# Designing a minibinder for a SpoIIAA-like protein

The target is a SpoIIAA-like protein from Hymenobacter.

Target sequence: MILRVDSLYFQYDISLRLVRWQWHGSMDLLKFQRAFEGLADFSRQHHISKWLADTSDMPLVGFEEQVWLGEQWLPQFARLGVYKIGLVLPLKQHNALVVEHLMFDEQHYMPSSVQFFSDAAAALDWLTDSAPGIAALEQEWQANYGSDLEKPDQALLSPWPPEPVPLSSAG

Starting binder: MKLTEEEFQALLDILLRAAAELANPPDPFSADFTPEERAEYRARREAQNRVWKAIFALMRAYRLQ

Every structure and outcome here comes from a prediction model, with nothing measured in a laboratory.

## Mutant 1

Problem: The binder's loop residue Phe29 rests on target Ile134 and Ala135, while Gln48, in its second helix, hydrogen-bonds to target Ser118 and Asp119. What does Phe29→Leu + Gln48→Asn do?

Solution: The model finds binding less likely, so the starting design remains the reference. Leu29 adds target Ala121 and Glu138, but Asn48 loses the hydrogen bonds, perhaps because it is shorter.

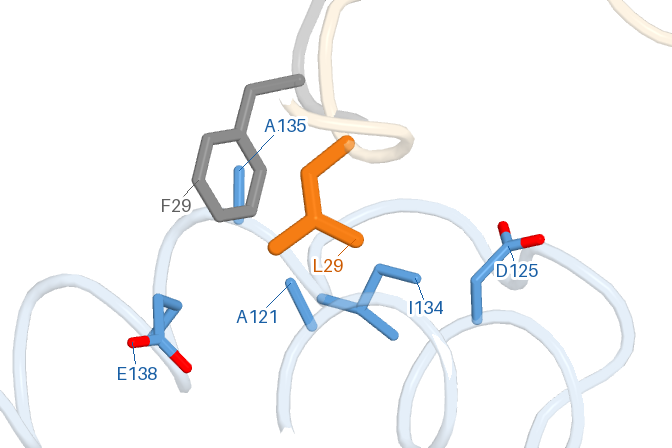
Phe29→Leu near target Ile134 and Ala135, with the old side chain gray, the new orange and target residues blue. Each close-up shows one of several predicted models, with close polar atoms joined by dashes; some don't hold up in repeat predictions, and the text doesn't count them.

## Mutant 2

Problem: Met59, in the binder's second helix, lies against target Ala96, Leu97 and Glu100. How does Met59→Tyr fare?

Solution: It is far less likely to bind, by the model, and cannot be placed reliably. A rigid ring with a polar tip may suit this patch less than flexible methionine.

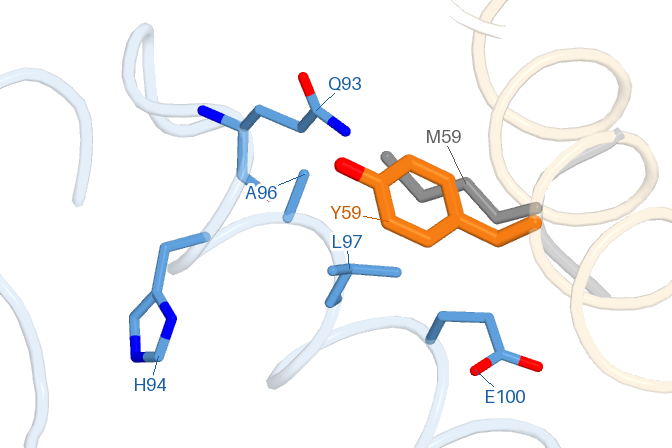
Met59→Tyr, overlaid on the reference pose, near target Ala96, Leu97 and Glu100.

## Mutant 3

Problem: On the same helix, Lys53 touches target Phe116, and Arg60 forms salt bridges with target Glu100 and Asp105. What follows from Lys53→Glu + Arg60→Lys?

Solution: Predicted binding becomes far less likely. Neither new residue holds a lasting contact. Added negative charge near an acidic surface, or lysine's shorter reach, could be responsible.

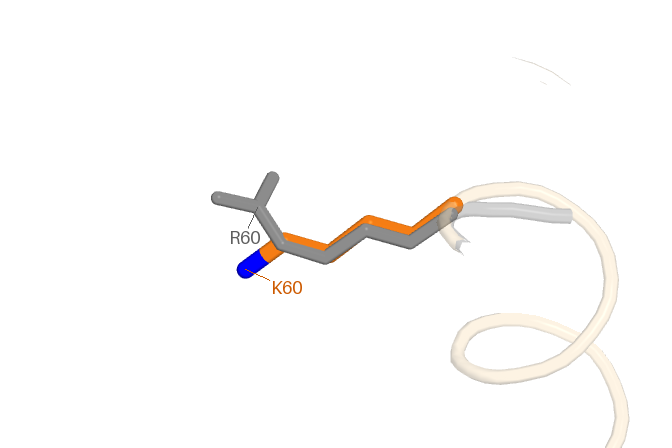
Arg60→Lys, with the reference overlaid on the mutant's pose.

## Mutant 4

Problem: Binder Phe56 sits among target Leu89, Val99, Glu100, Phe104 and Phe116; two turns along, Arg63 pairs with target Glu100 and Asp105. What about Phe56→Asn + Arg63→Leu?

Solution: The model rates it far less likely to bind and finds no dependable pose. A polar group in a greasy pocket and a greasy group beside acids are both plausible causes.

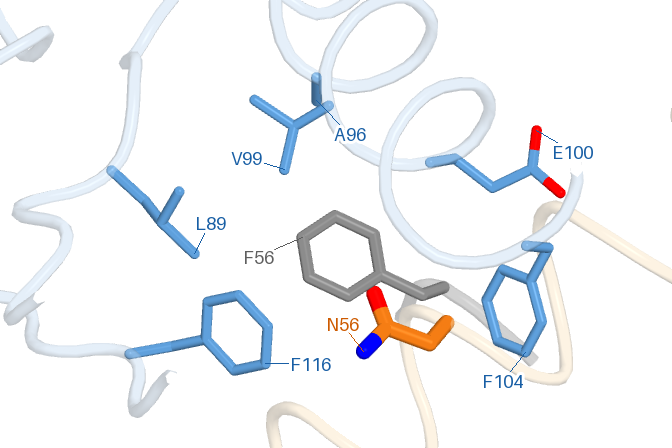
Phe56→Asn, overlaid on the reference pose, among target Leu89, Val99 and Phe116.

## Mutant 5

Problem: In the second helix, Glu37 has no regular target partner, whereas Gln48 bonds to target Ser118 and Asp119. What happens when Glu37→Asp + Gln48→Asn shortens both?

Solution: Binding is far less likely, by the model. The pose is too uncertain for contacts to explain why.

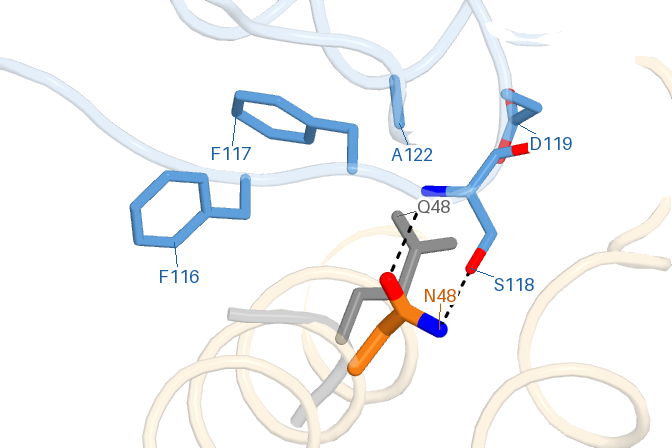
Gln48→Asn near target Phe117, Ser118 and Asp119.

## Mutant 6

Problem: In the binder's loop, Pro25 makes no lasting target contact, and Phe29 touches target Ile134 and Ala135. How does Pro25→Trp + Phe29→Tyr compare?

Solution: Predicted more likely to bind, it becomes the reference. Tyr29 adds target Ala121, and binder Trp52 gains target Phe117. Trp25 finds no steady partner but might reshape the loop, so either substitution could contribute.

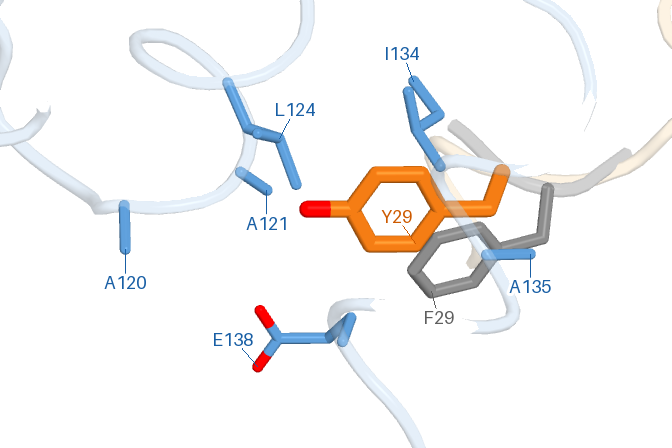
Phe29→Tyr near target Ala121, Ile134 and Ala135.

## Mutant 7

Problem: Binder Met59 now touches target Ala96 and Leu97. What does Met59→Phe do?

Solution: The modelled likelihood of binding is about unchanged, and the reference stays. Phe59 adds target Gln93 and Glu100, but binder Arg60 loses its salt bridge to target Asp105, possibly cancelling any gain.

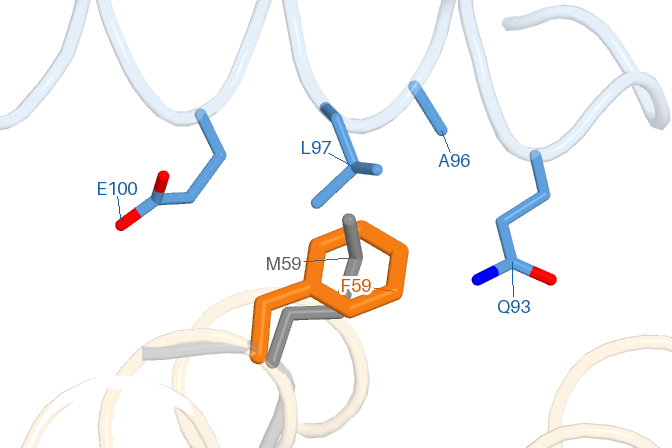
Met59→Phe near target Ala96 and Leu97, with the reference overlaid on the mutant's pose.

## Mutant 8

Problem: Leu16, in the binder's first helix, has no consistent target contact. What comes of Leu16→Tyr?

Solution: The model judges binding more likely, and Tyr16 joins the reference. It brushes target Pro90 through Gln93, plus Ala96. Its longer side chain may cover the interface's edge, though such light contacts explain little.

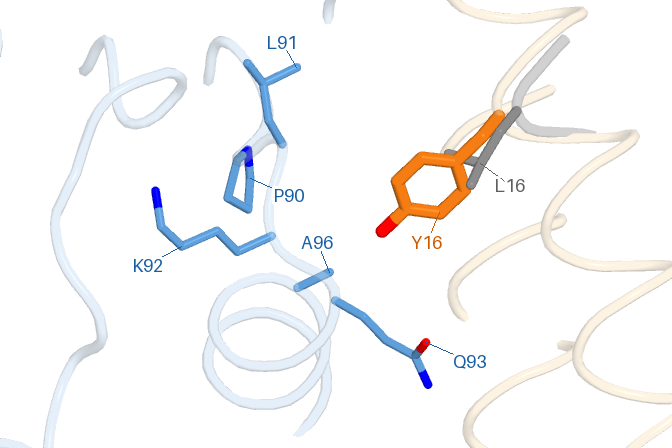
Leu16→Tyr near target Pro90, Leu91, Lys92 and Gln93.

## Mutant 9

Problem: Binder Tyr29 leans on target Ile134 and Ala135, and binder Gln48 engages target Phe117, Ser118 and Asp119. How does Tyr29→Phe + Gln48→Asn fare?

Solution: This pair is less likely to bind, by the model. Phe29 touches more of the target, but Asn48 keeps only Ser118, and binder Ala19 loses its bond to that serine. The lost hydrogen bonds may outweigh the added packing.

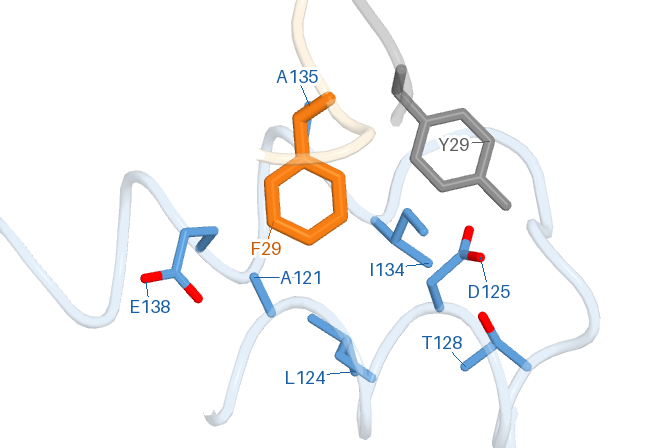
Tyr29→Phe near target Ala121, Leu124 and Ile134.

## Mutant 10

Problem: Binder Phe56 contacts target Leu89, Ala96, Val99, Glu100 and Phe116, while binder Arg60 bridges to target Glu100 and Asp105. What does Phe56→Leu + Arg60→Gln do?

Solution: Binding is predicted to be more likely, and both substitutions enter the reference. Leu56 keeps target Val99, Glu100 and Phe116; Gln60 lies against target Glu100 and Phe104 without salt bridges. Binder Tyr41 gains a bond to the backbone of target Ala121, so smaller side chains may let the helix settle better.

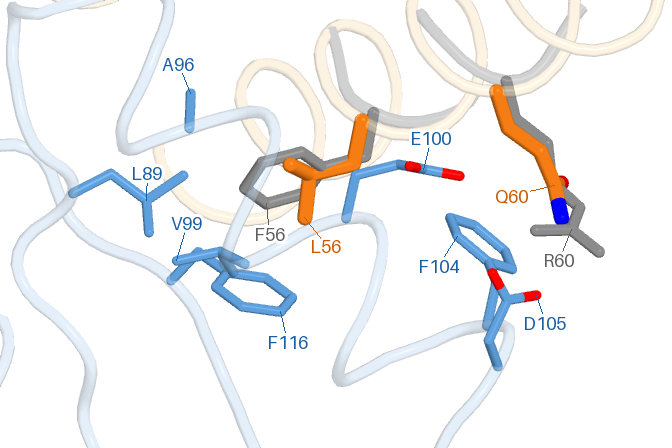
Phe56→Leu + Arg60→Gln near target Val99, Glu100, Phe104 and Phe116.

## Mutant 11

Problem: Binder Tyr29 now hydrogen-bonds to the backbone of target Ala121 and touches target Ile134, Ala135 and Glu138. What about Tyr29→Leu?

Solution: The model calls it less likely to bind. Leu29 keeps the other contacts but loses Ala121, as binder Tyr41 loses its bond there. Tyrosine's reach and hydroxyl probably help anchor the loop.

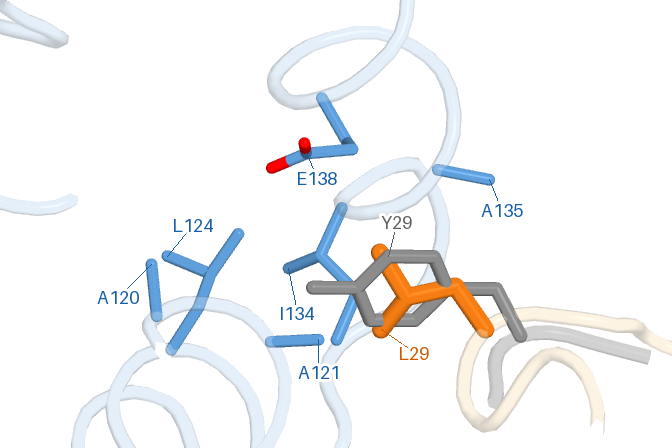
Tyr29→Leu near target Ala121, Ile134 and Glu138.

## Mutant 12

Problem: Arg45, in the second helix, lies across target Phe117, Ala122 and Trp126 and pairs with target Asp125. How does Arg45→Phe compare?

Solution: It is far less likely to bind, by the model. Phe45 loses the salt bridge and Trp126, and a new bridge from binder Arg42 to target Asp129 does not compensate. The site appears to want both a long stem and a positive tip.

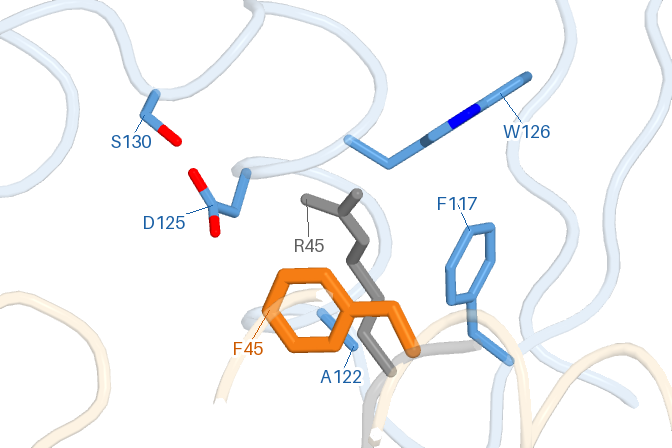
Arg45→Phe near target Phe117, Asp125 and Trp126.

## Mutant 13

Problem: The backbone of first-helix Ala19 bonds to target Ser118, and binder Gln60 touches target Glu100 and Phe104. What follows from Ala19→Leu + Gln60→Leu?

Solution: The predicted chance of binding falls sharply. Leu60 keeps the same neighbours, but Leu19 loses the bond, and binder Gln9 and Leu12 release target Gln93. Bulk at position 19 may push the first helix away, though it is not tested alone.

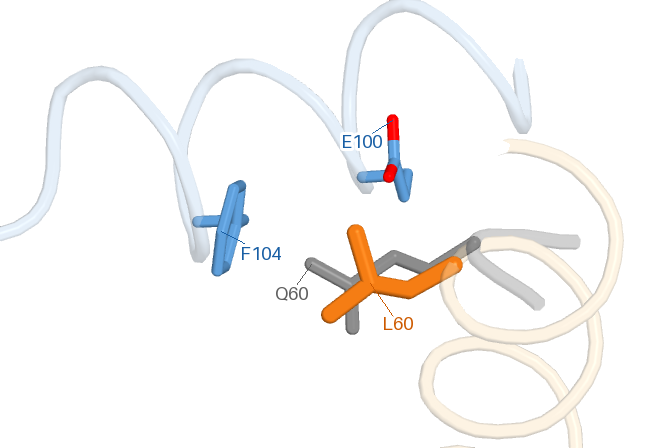
Gln60→Leu beside target Glu100 and Phe104.

## Mutant 14

Problem: Binder Gln48 engages target Phe117, Ser118 and Asp119, and binder Gln60 meets target Glu100 and Phe104. What does Gln48→Asn + Gln60→Arg do?

Solution: By the model, binding is less likely. Arg60 restores its salt bridges, but Asn48 holds only target Ser118, and the backbone-to-backbone bond between binder Asn49 and target Phe116 disappears. Those losses may matter more than the recovered charge pairs.

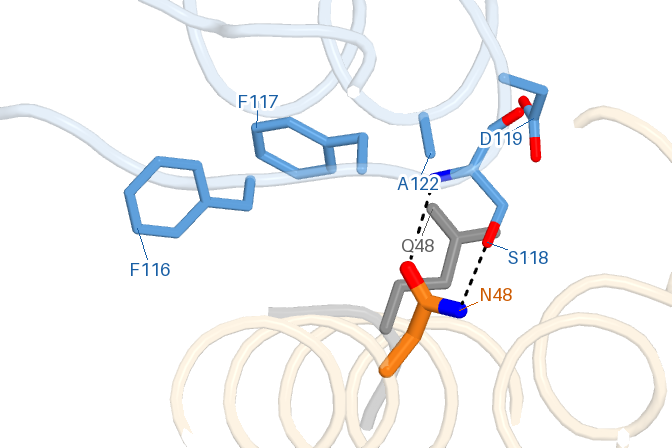
Gln48→Asn near target Phe116, Ser118 and Asp119.

## Mutant 15

Problem: Binder Met59 still touches target Ala96 and Leu97, now with Leu56 and Gln60 as its helix neighbours. How does Met59→Phe fare here?

Solution: This time the model finds it less likely to bind. The ring again adds target Gln93 and Glu100, so these contacts do not explain the drop. Its tolerance apparently depends on the rest of the binder.

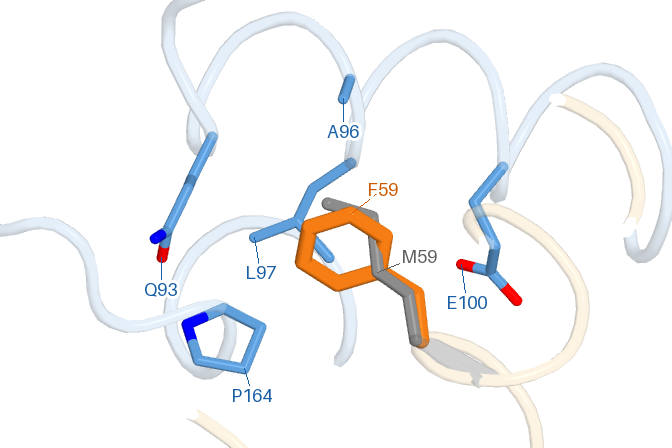
Met59→Phe near target Gln93, Ala96, Leu97 and Glu100.

## Mutant 16

Problem: At opposite ends of the second helix, Arg38 grazes target Asp125 and Ser130, and Arg63 bridges to target Glu100 and Asp105. What comes of Arg38→Tyr + Arg63→Met?

Solution: Binding becomes far less likely in the model, and the binder sits differently. Tyr38 has no steady partner, while Met63 touches target Glu100, Met103 and Phe116. Losing Arg63's charge may unmoor the helix, consistent with mutant 4, though neither mutant isolates it.

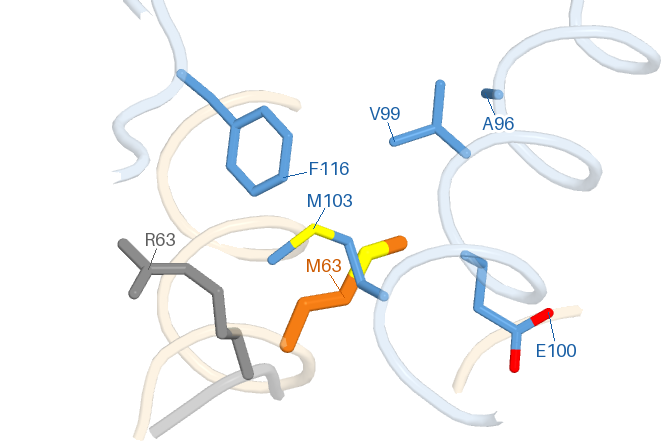
Arg63→Met near target Glu100, Met103 and Phe116, with the reference overlaid on the mutant's pose.

## Mutant 17

Problem: Binder Gln48 contacts target Phe117, Ser118 and Asp119, and binder Met59 covers target Ala96 and Leu97. What does Gln48→Asn + Met59→Phe do?

Solution: The model rates it far less likely to bind. Phe59 packs as before, while Asn48 retains only target Ser118, and binder Tyr41 and Asn49 lose bonds to the target's backbone. The drop exceeds that for Met59→Phe alone, suggesting that the shorter amide carries its own cost.

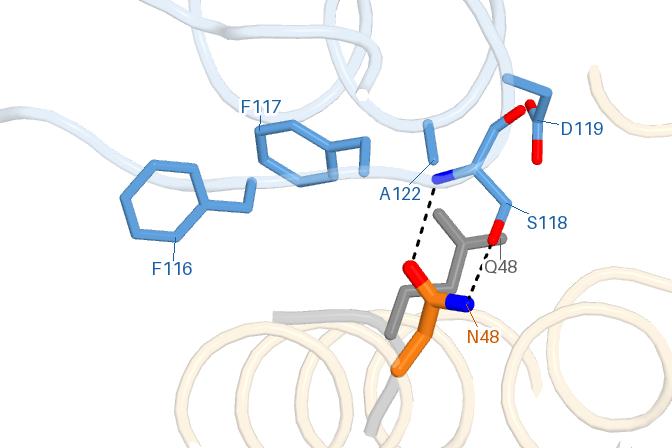
Gln48→Asn beside target Phe117, Ser118 and Asp119.

## What the target wants

The best design is mutant 10, carrying Leu16→Tyr + Pro25→Trp + Phe29→Tyr + Phe56→Leu + Arg60→Gln. The model is confident in its interface and finds it far more likely to bind than the start.

Final binder: MKLTEEEFQALLDILYRAAAELANWPDPYSADFTPEERAEYRARREAQNRVWKAILALMQAYRLQ

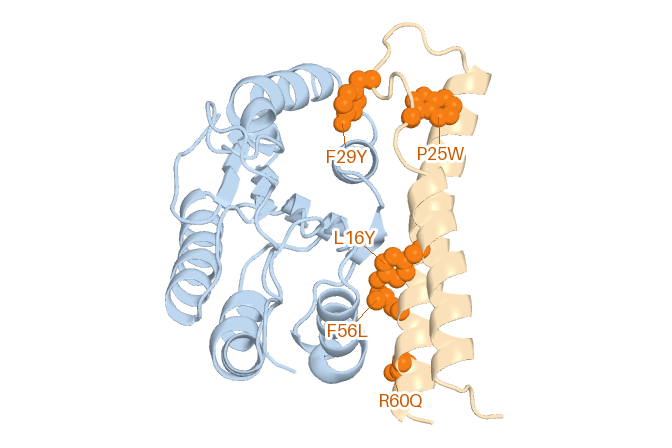
The final complex, with the target pale blue, the binder pale orange and the substituted side chains as orange spheres.

The binder's second helix carries most of the interface. The predictions favor Arg45 against target Asp125, and Gln48 long enough to reach target Asp119, with binder Asn49 and Trp52 holding the target strand around Phe116. Farther along, they favor hydrophobic Leu56 together with Gln60, flexible Met59, and probably a positive Arg63 facing target Glu100 and Asp105. Elsewhere, they prefer Tyr16 beside target Leu91 and Tyr29 bonded to target Ala121.

The predictions argue against shortening binder Gln48, putting aromatic rings at 45 or 59, and replacing Tyr29 with leucine. On the weaker evidence of paired substitutions, they also discourage bulk at 19, negative charge at 53, a polar residue at 56 and an uncharged one at 63.